User: What surface does this nanobody cover on its target, an excisionase-family DNA binding domain-containing protein from Actinomycetes?

Target: MDVPDLPTVLDLPAAATLLGIGRTKAYELVRDDAWPTPIIRLGKLIKVPTRPLLDLLEGRVGPAA

Starting nanobody: QWQLVESGGGLVQAGGSLRLSCTASGFTGRIVREGWYRQTAGNEREWVAFIIIDIVIRYADSVKGRFTISRDNAKNTVYLQMNSLKPEDTAVYYCATYTRENSSSFEEPDYWGQGTPVTVSS

Predicted complex (target, then binder):
């Protein structure tokens, strides 16, 4: 439900806020190839797909089985 | 190969403490999340605590203030310090990991330990 209220991709500062870390740390993680979810580079822009990030933050065991 | 080995479970009186350990070996991918789940009889596994990329820590509401998760990177080991234990904490505790290779779906952990039983008696 929360995903429909967010863009399909986030810029890095928005992704950092969602993850609960600072902007500087977020850029360090991307620079060092340590960001935990997929990223998309569009020229200078860094975009972060929303769904994998939300899934990483949730504690589900898997789809309702 | 890939192994998660848990230890530290057992029988303890209510109000007591236990420390669970989970040592990872054989991992060649990048671990992005590590944590603990527990399962009571007849129920699904539920998350307890996890660490994302050694930075972001989350706890289930039922254990906040009582349990502490930590990692020793030199030993590749994750700990769950469980204090002020209650009978409702009785469960089989599992450690589990997410790896970067499964980056399109983080709905469930990629790897699980064998489980370590914890019994908290009155």
């Amino acid at each position: 439900m929360d995903v429909p209220d967010l863009p399909t991709v986030l810029d890095l500062p928005a992704a950092a806020t969602l993850l609960g870390i600072g902007r500087t740390k977020a850029y360090e993680l991307v620079r060092d190839d340590a960001w935990p979810t997929p990223i998309i580079r569009l020229g200078k822009l860094i975009k972060v797909p929303t769904r994998p990030l939300l899934d990483l933050l949730e504690g589900r065991v898997g789809p309702a089985a | 190969q890939w192994q998660l080995v848990e230890s530290g479970g057992g029988l303890v009186q209510a109000g007591g403490s236990l420390r669970l350990s989970c040592t990872a070996s054989g991992f060649t991918g990048r671990i992005v999340r590590e944590g603990w789940y527990r399962q009571t009889a007849g129920n699904e596994r539920e998350w307890v605590a996890f660490i994302i990329i050694d930075i972001v820590i989350r706890y289930a509401d039922s254990v906040k203030g009582r349990f502490t998760i930590s990692r020793d990177n030199a030993k590749n080991t994750v700990y769950l310090q469980m204090n002020s234990l209650k009978p409702e904490d009785t469960a089989v505790y599992y450690c589990a990991t997410y790896t970067r290779e499964n980056s399109s779906s983080f709905e469930e952990p990629d790897y699980w330990g064998q489980g370590t039983p914890v019994t908290v008696s009155s």

Model: It covers a largely nonpolar patch around target Leu19, Leu29, Pro36 and Leu56, plus the loop through target Val61. The structures are computed, as is every verdict on whether an edit strengthens, weakens or preserves binding; nothing is measured. Numbering is sequential along each chain, with no antibody scheme, and residues are the binder's unless marked as the target's. Each step is compared with the parent, the best design so far.

User: The first step is S103V, F106G and E107S, in the CDR3 loop. Ser103 touches target Pro38, Phe106 covers target Thr37, Pro52, Asp55 and Leu56, and Glu107 sits near target Asp55. Would binding suffer?

Model: No, predicted binding improves, and this becomes the parent. Val103 takes over target Thr37 and Pro52, while Gly106 and Ser107 only graze target Pro63. Relieving repulsion between two acids may help, though no edit is isolated.

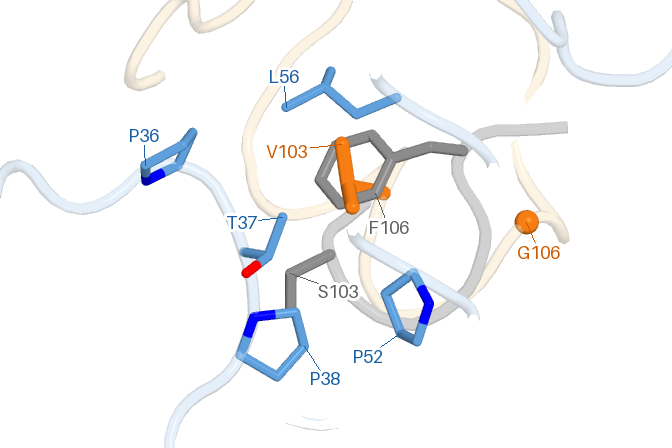
F106G and S103V near target Thr37, Pro52 and Leu56, with the old binder laid onto the new pose, old side chains gray, new ones orange and target residues blue. Dashes in these pictures mark polar contacts in a single prediction; the description keeps to bonds found in a majority of the models.

User: Next come R100L, S107D and P109E. Arg100 forms a salt bridge with target Asp33 and hydrogen-bonds to the backbone of target Asp33 and Trp35; the other two skim the target's tail. I need a binder at least as good as the parent. Does this clear that bar?

Model: No, it is predicted to fall short. Leu100 meets target Thr37, Asp107 and Glu109 find no steady partner, and Arg33 and Tyr37 lose bonds to target Arg60 and Gly59. The added negative charge may be unwelcome near the target's acids.

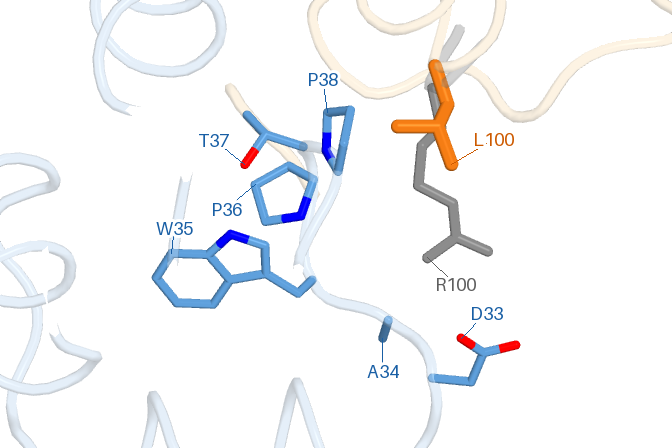
R100L beside target Asp33, Trp35 and Thr37.

User: Do I52L, R100E and S107Y push affinity up or down? Ile52, in CDR2, nestles among target Leu19, Pro36, Leu56 and Leu57; Arg100 pairs with target Asp33, and Ser107 grazes target Pro63.

Model: Sharply down, by prediction. No reliable pose emerges, so there are no contacts to read. Glu100 might repel target Asp33, and leucine might fit the patch less well.

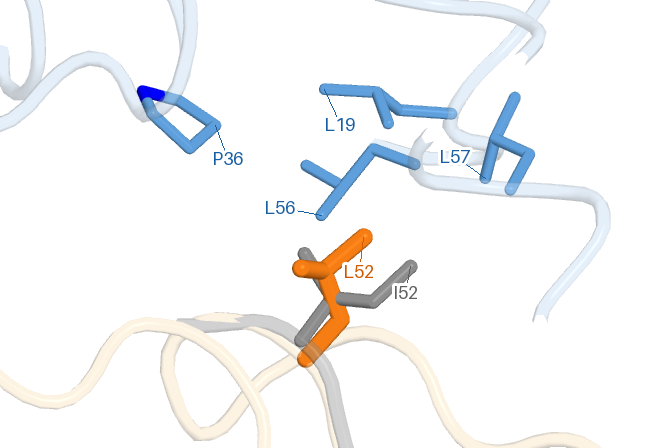
I52L with target Leu19, Pro36, Leu56 and Leu57.

User: Is binding enhanced by R58W, Y98Q and S107I? Arg58, in CDR2, bonds to the backbone of target Leu57. Tyr98 brushes target Leu56 and Arg60, and Ser107 target Pro63.

Model: No, predicted binding is greatly diminished. The nanobody cannot be placed with confidence. Losing Arg58's hydrogen bond is one possible cause.

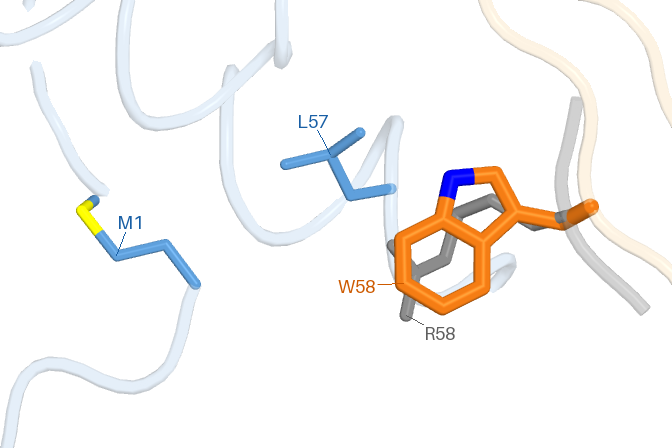
R58W with target Met1 and Leu57.

User: Would binding suffer with R33M, F50K and Y98F? Arg33, in CDR1, bonds to the backbone of target Leu56 and Arg60. Phe50, in CDR2, lies along target Leu57 to Gly59, and Tyr98 brushes target Leu56.

Model: Yes, it is expected to suffer badly. The pose shifts: Met33 touches target Leu56, Lys50 bonds to that residue's backbone, and Phe98 meets target Val61, which Tyr37 loses. Methionine's side chain cannot donate arginine's hydrogen bonds, which probably contributes.

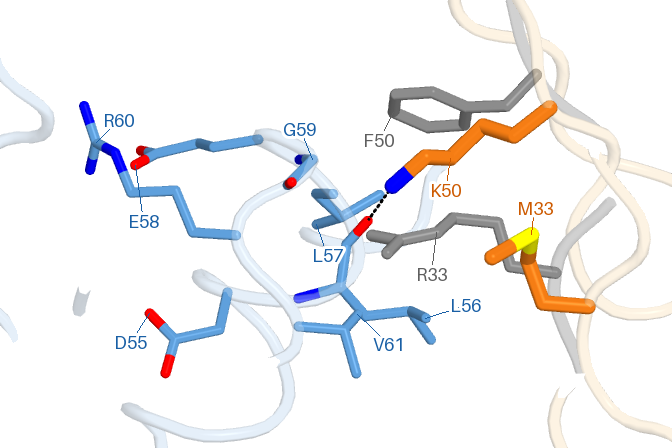
R33M and F50K along target Asp55 to Val61.

User: Consider R100L, P109S and D110Y. Arg100 holds target Asp33 and Trp35, Pro109 skims target Ala64, and Asp110 touches target Val61. Is this at least as good as the parent?

Model: Yes, it surpasses it in the predictions and is carried forward. Leu100 rests on target Thr37 and Pro38, Tyr110 covers target Val61 and Gly62, and Ser109 is free. Arg30 gains backbone bonds to target Ala34 and Trp35, perhaps standing in for Arg100. R100L also appears in a losing step, so its companions seem to matter.

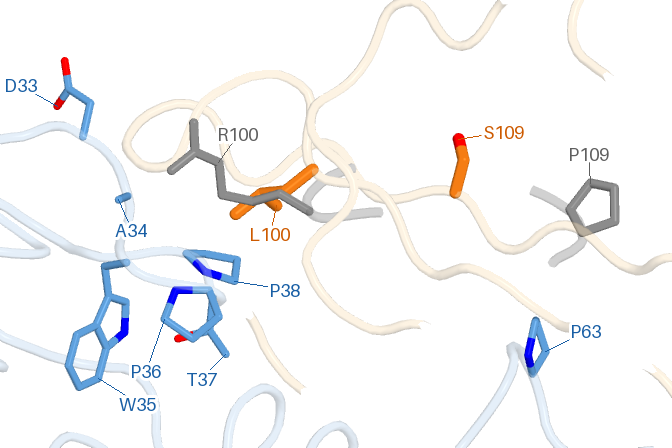
R100L and P109S with target Thr37, Pro38 and Pro63.

User: Which way do R30K, R33K and F50Y move affinity? Arg30, in CDR1, bonds to the target backbone from Asp33 to Trp35, and Arg33 to that of target Leu56 and Arg60. Phe50 lines target Leu57 to Gly59.

Model: Down, as modelled. In a shifted pose, Lys30 bonds only to target Asp33, adding a salt bridge, Lys33 only to target Leu56, and Tyr50 to target Leu57. Lysine keeps the charge but may not bridge several backbone carbonyls as arginine's broader tip can.

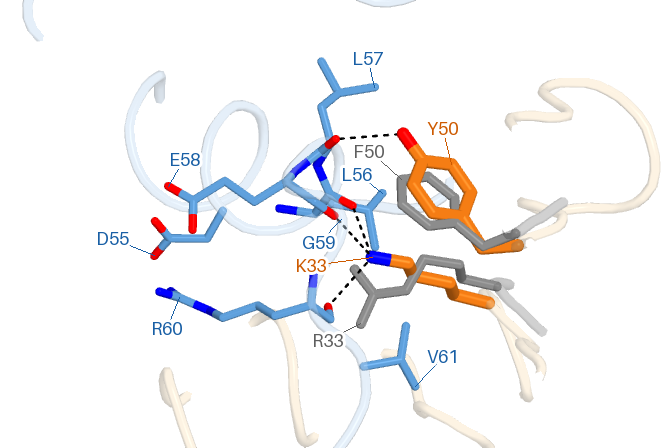
R33K and F50Y near target Leu56, Leu57 and Arg60.

User: Do V32A, L100N and Y110N enhance binding? Val32 touches target Pro36, Leu100 target Thr37 and Pro38, and Tyr110 target Val61 and Gly62.

Model: No, computed binding is much diminished. Ala32 retains target Pro36, Asn100 bonds to the backbone of target Trp35, and Asn110 keeps only target Val61. Reduced nonpolar coverage is a plausible cause.

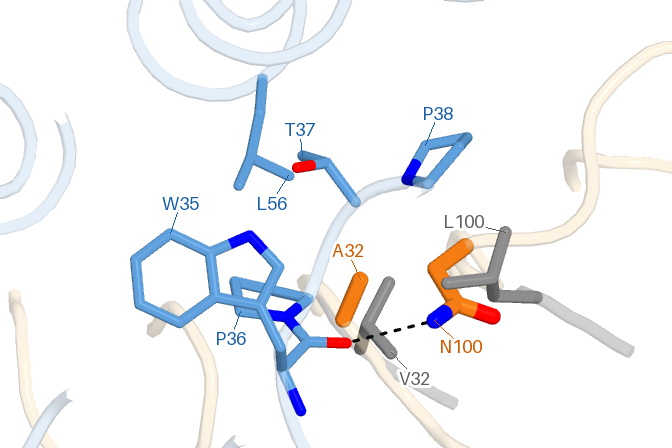
L100N and V32A beside target Trp35 to Pro38.

User: If R30G, R33Y and Y110E were made, would binding suffer? Both arginines grip the target backbone, and Tyr110 covers target Val61 and Gly62.

Model: Yes, severely, the prediction says. No trustworthy pose is found. Removing both arginines plausibly releases two anchors together.

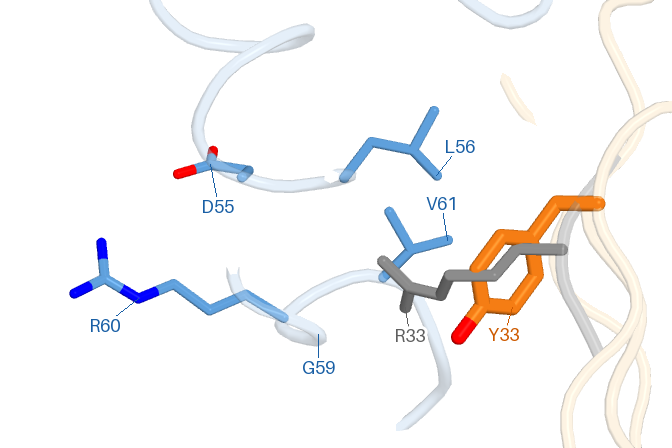
R33Y with target Leu56, Gly59 and Arg60.

User: Now D54G, Y98T and E108I. Asp54 has no steady contact, Tyr98 leans on target Leu56, and Glu108 grazes target Pro38 and Pro52. Does this meet the parent's standard?

Model: Yes, it is predicted to exceed it, and becomes the parent. The pose shifts, with Ile108 against target Asp55 and Leu56, and Gly54 and Thr98 free. Val103 gains target Pro52, and Tyr110 replaces Arg33 in bonding to the backbone of target Arg60. Shedding two acids while adding nonpolar contact may suit this surface.

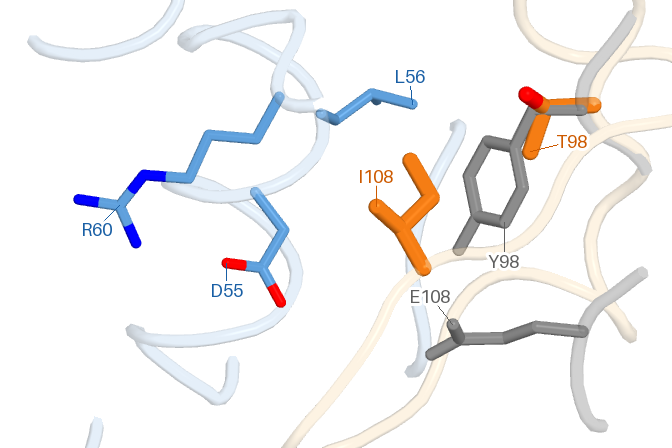
E108I and Y98T near target Asp55, Leu56 and Arg60, with the old binder laid onto the new pose.

User: What is your view of S104L, G106Y and S107D: up or down? Both serines brush target Asp55, and Gly106 has no partner.

Model: Far down in predicted affinity. Leu104 and Tyr106 reach target Pro38, and Tyr106 also target Pro52, but Leu100, Val103 and Ile108 each lose a contact. The bulkier newcomers may displace better-placed neighbours.

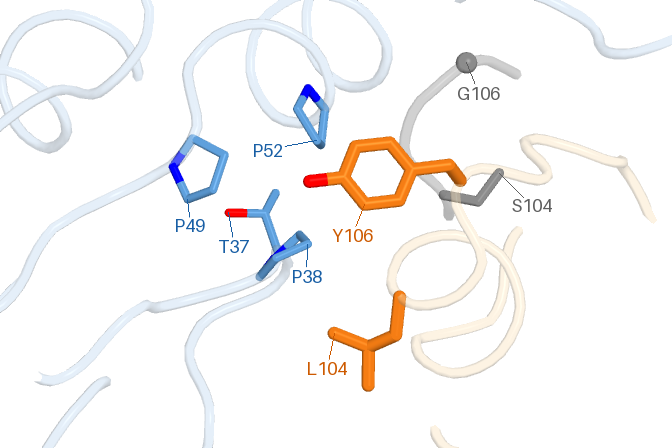
G106Y and S104L near target Pro38 and Pro52, with the old binder laid onto the new pose.

User: Is binding enhanced by G106F, I108E and Y110D? Gly106 is free, Ile108 touches target Asp55 and Leu56, and Tyr110 bonds to target Arg60.

Model: No, predicted binding is essentially unaltered, so the parent stays. Phe106 meets target Asp55, Glu108 skims the target's tail, and Asp110 touches target Val61. Arg33 regains its bond to target Arg60, which, together with Phe106, may offset the losses.

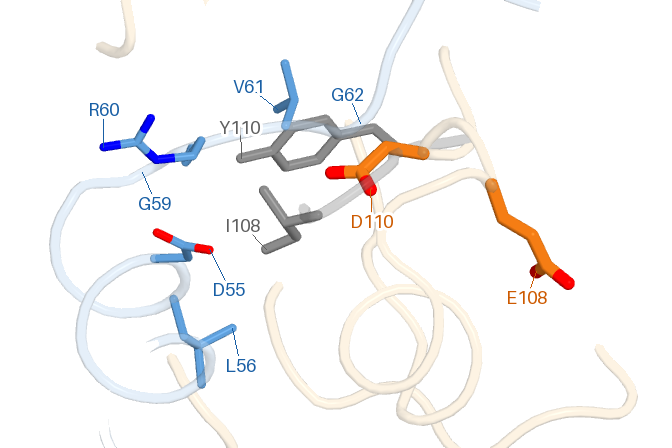
Y110D and I108E with target Asp55, Leu56, Arg60 and Val61.

User: Would R30K, V103L and S104V hurt binding? Arg30 bonds to target Ala34 and Trp35, Val103 sits against target Thr37 and Pro52, and Ser104 brushes target Asp55.

Model: Yes, the computed loss is large. Lys30 bonds to target Asp33 and Trp35, Leu103 trades target Pro52 for Leu56, and Val104 grazes target Pro38. Ile52 loses target Leu19, so the longer leucine may disturb the wider fit.

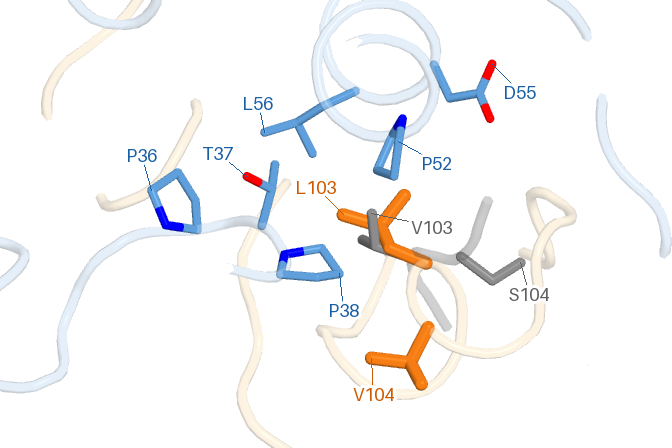
V103L and S104V near target Thr37, Pro38, Pro52 and Leu56.

User: Take V103A, S104R and S107D. Val103 contacts target Thr37 and Pro52, and the serines skim target Asp55. Does this at least match the parent?

Model: No, it falls short in the modelling. Arg104 forms a salt bridge with target Asp33 and backbone bonds to target Asp33 and Trp35, but Arg30 loses its own bonds and Ala103 scarcely reaches the surface. The two arginines may compete for one site.

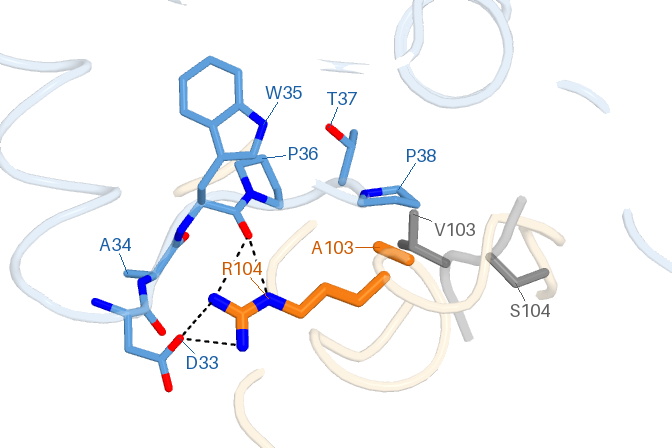
S104R and V103A along target Asp33 to Pro38, with the old binder laid onto the new pose.

User: Do I52V, S105R and Y110D raise or lower affinity? Ile52 touches target Leu19, Pro36 and Leu56, Ser105 grazes target Pro52, and Tyr110 bonds to target Arg60.

Model: They lower predicted affinity. Val52 no longer reaches target Leu19, and Arg105 and Asp110 make no lasting contact. Y110D also occurs in a neutral step, so the shorter valine is a reasonable suspect, though unproven.

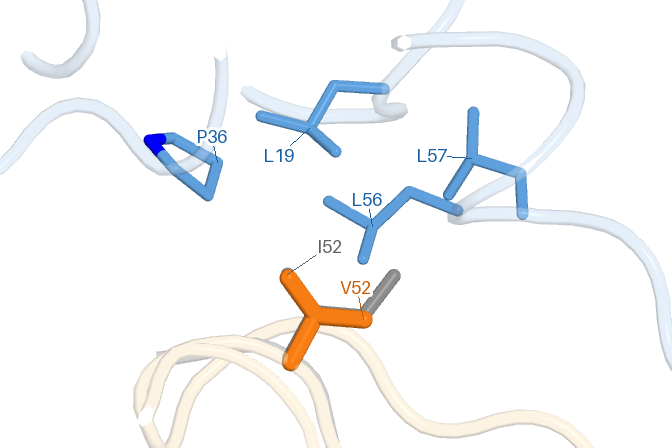
I52V among target Leu19, Pro36, Leu56 and Leu57.

User: Is binding stronger with R30I, R33Y and S105F? Arg30 bonds to target Ala34 and Trp35, and Arg33 to target Leu56, while Ser105 grazes target Pro52.

Model: No, it is expected to be far weaker. Ile30 merely brushes target Asp33, and Tyr33 touches target Leu56 without a hydrogen bond. Phe105 gains target Pro49 and Pro52, apparently too little to repay the lost backbone bonds.

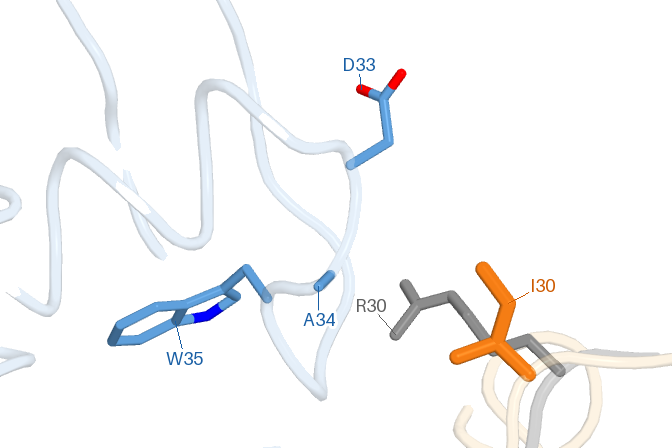
R30I beside target Asp33, Ala34 and Trp35.

User: Would binding suffer from F50I, I55W and G106N? Phe50 rests on target Leu57 and Ile55 on target Leu29, while Gly106 is free.

Model: Yes, a steep drop is predicted. Ile50 hardly reaches target Leu57, Trp55 lies against target Lys25 instead of Leu29, and Asn106 skims target Asp55. Side-chain shape in CDR2 seems to matter as well as nonpolar character.

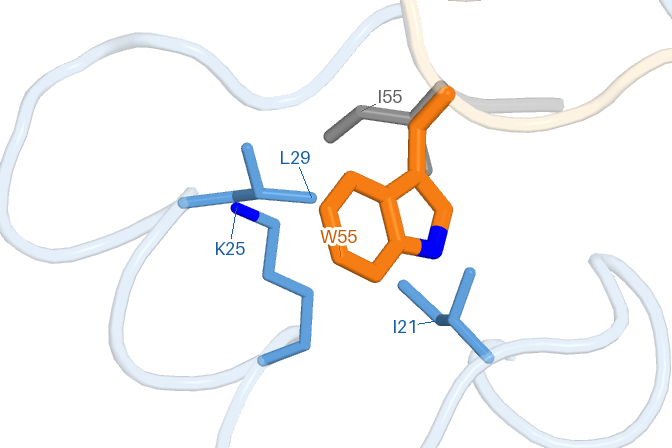
I55W with target Ile21, Lys25 and Leu29.

User: How about F50S, V56S and S105I? Phe50 touches target Leu57, Val56 target Leu19, and Ser105, lightly, target Pro52. Does this reach the parent's level?

Model: No, it is computed to fall far short. Neither new serine holds the target, and Ile105 only grazes target Pro38 to Ile40. The pose shifts, and Ile52 and Ile53 lose contacts too. Serine is probably too small and polar for these target leucines.

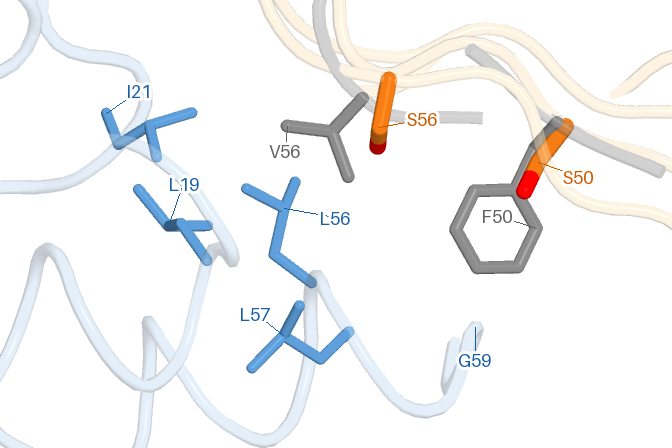
F50S and V56S near target Leu19, Leu56 and Leu57.

User: Do I55Q, G106D and Y110F send affinity up or down? Ile55 touches target Leu29, Gly106 is free, and Tyr110 bonds to the backbone of target Arg60.

Model: Down, in the prediction. Gln55 meets target Lys25 instead of Leu29, Asp106 has no partner, and Phe110 only brushes target Val61 and Ala65. Losing the leucine contact and the tyrosine hydroxyl could both contribute.

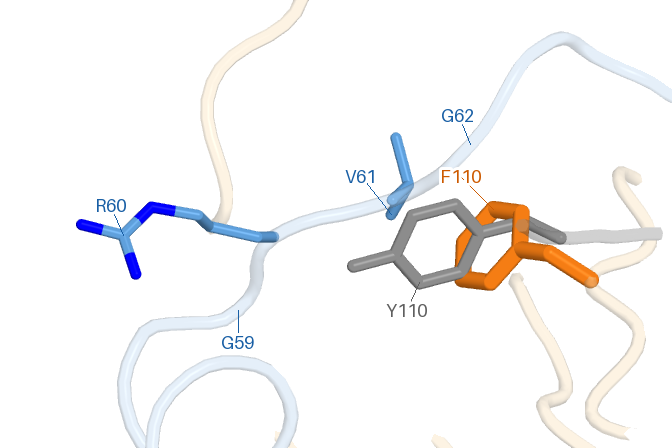
Y110F beside target Gly59 to Gly62.

User: Which design is best overall?

Model: The one carrying D54G, Y98T, R100L, S103V, F106G, E107S, E108I, P109S and D110Y. Its predicted binding is far better than the starting nanobody's, and its interface is modelled with confidence.

Final nanobody: QWQLVESGGGLVQAGGSLRLSCTASGFTGRIVREGWYRQTAGNEREWVAFIIIGIVIRYADSVKGRFTISRDNAKNTVYLQMNSLKPEDTAVYYCATTTLENVSSGSISYYWGQGTPVTVSS

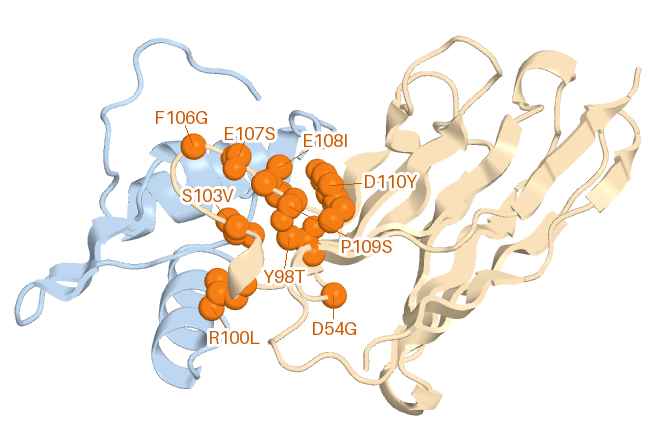
The whole final complex, with the target pale blue, the binder pale orange and side chains that differ from the start as orange spheres.

User: What does this target want from a binder?

Model: Every step combines edits, so preferences at single positions are inferences. The predictions favor arginines at 30, 33 and 58, bonding to the target backbone at Ala34 and Trp35, Leu56, and Leu57 respectively. They also favor a nonpolar core of Val32, Phe50, Ile52, Ile53, Ile55 and Val56 over target Leu19, Leu29, Pro36, Leu56 and Leu57. Framework Tyr37, Trp47 and Trp112, never edited, cover target Gly59 and Val61.

In CDR3, they favor moderately sized nonpolar residues, with Leu100 on target Thr37 and Val103 spanning target Thr37 and Pro52. Ile108 on target Leu56 and Tyr110 on target Arg60 fit well, although acids at both positions are tolerated alongside Phe106. The predictions argue against replacing the anchoring arginines, even with lysine, against shrinking the CDR2 core or making it polar, and against adding bulk at 104 and 105, where new contacts tend to come with the loss of established ones.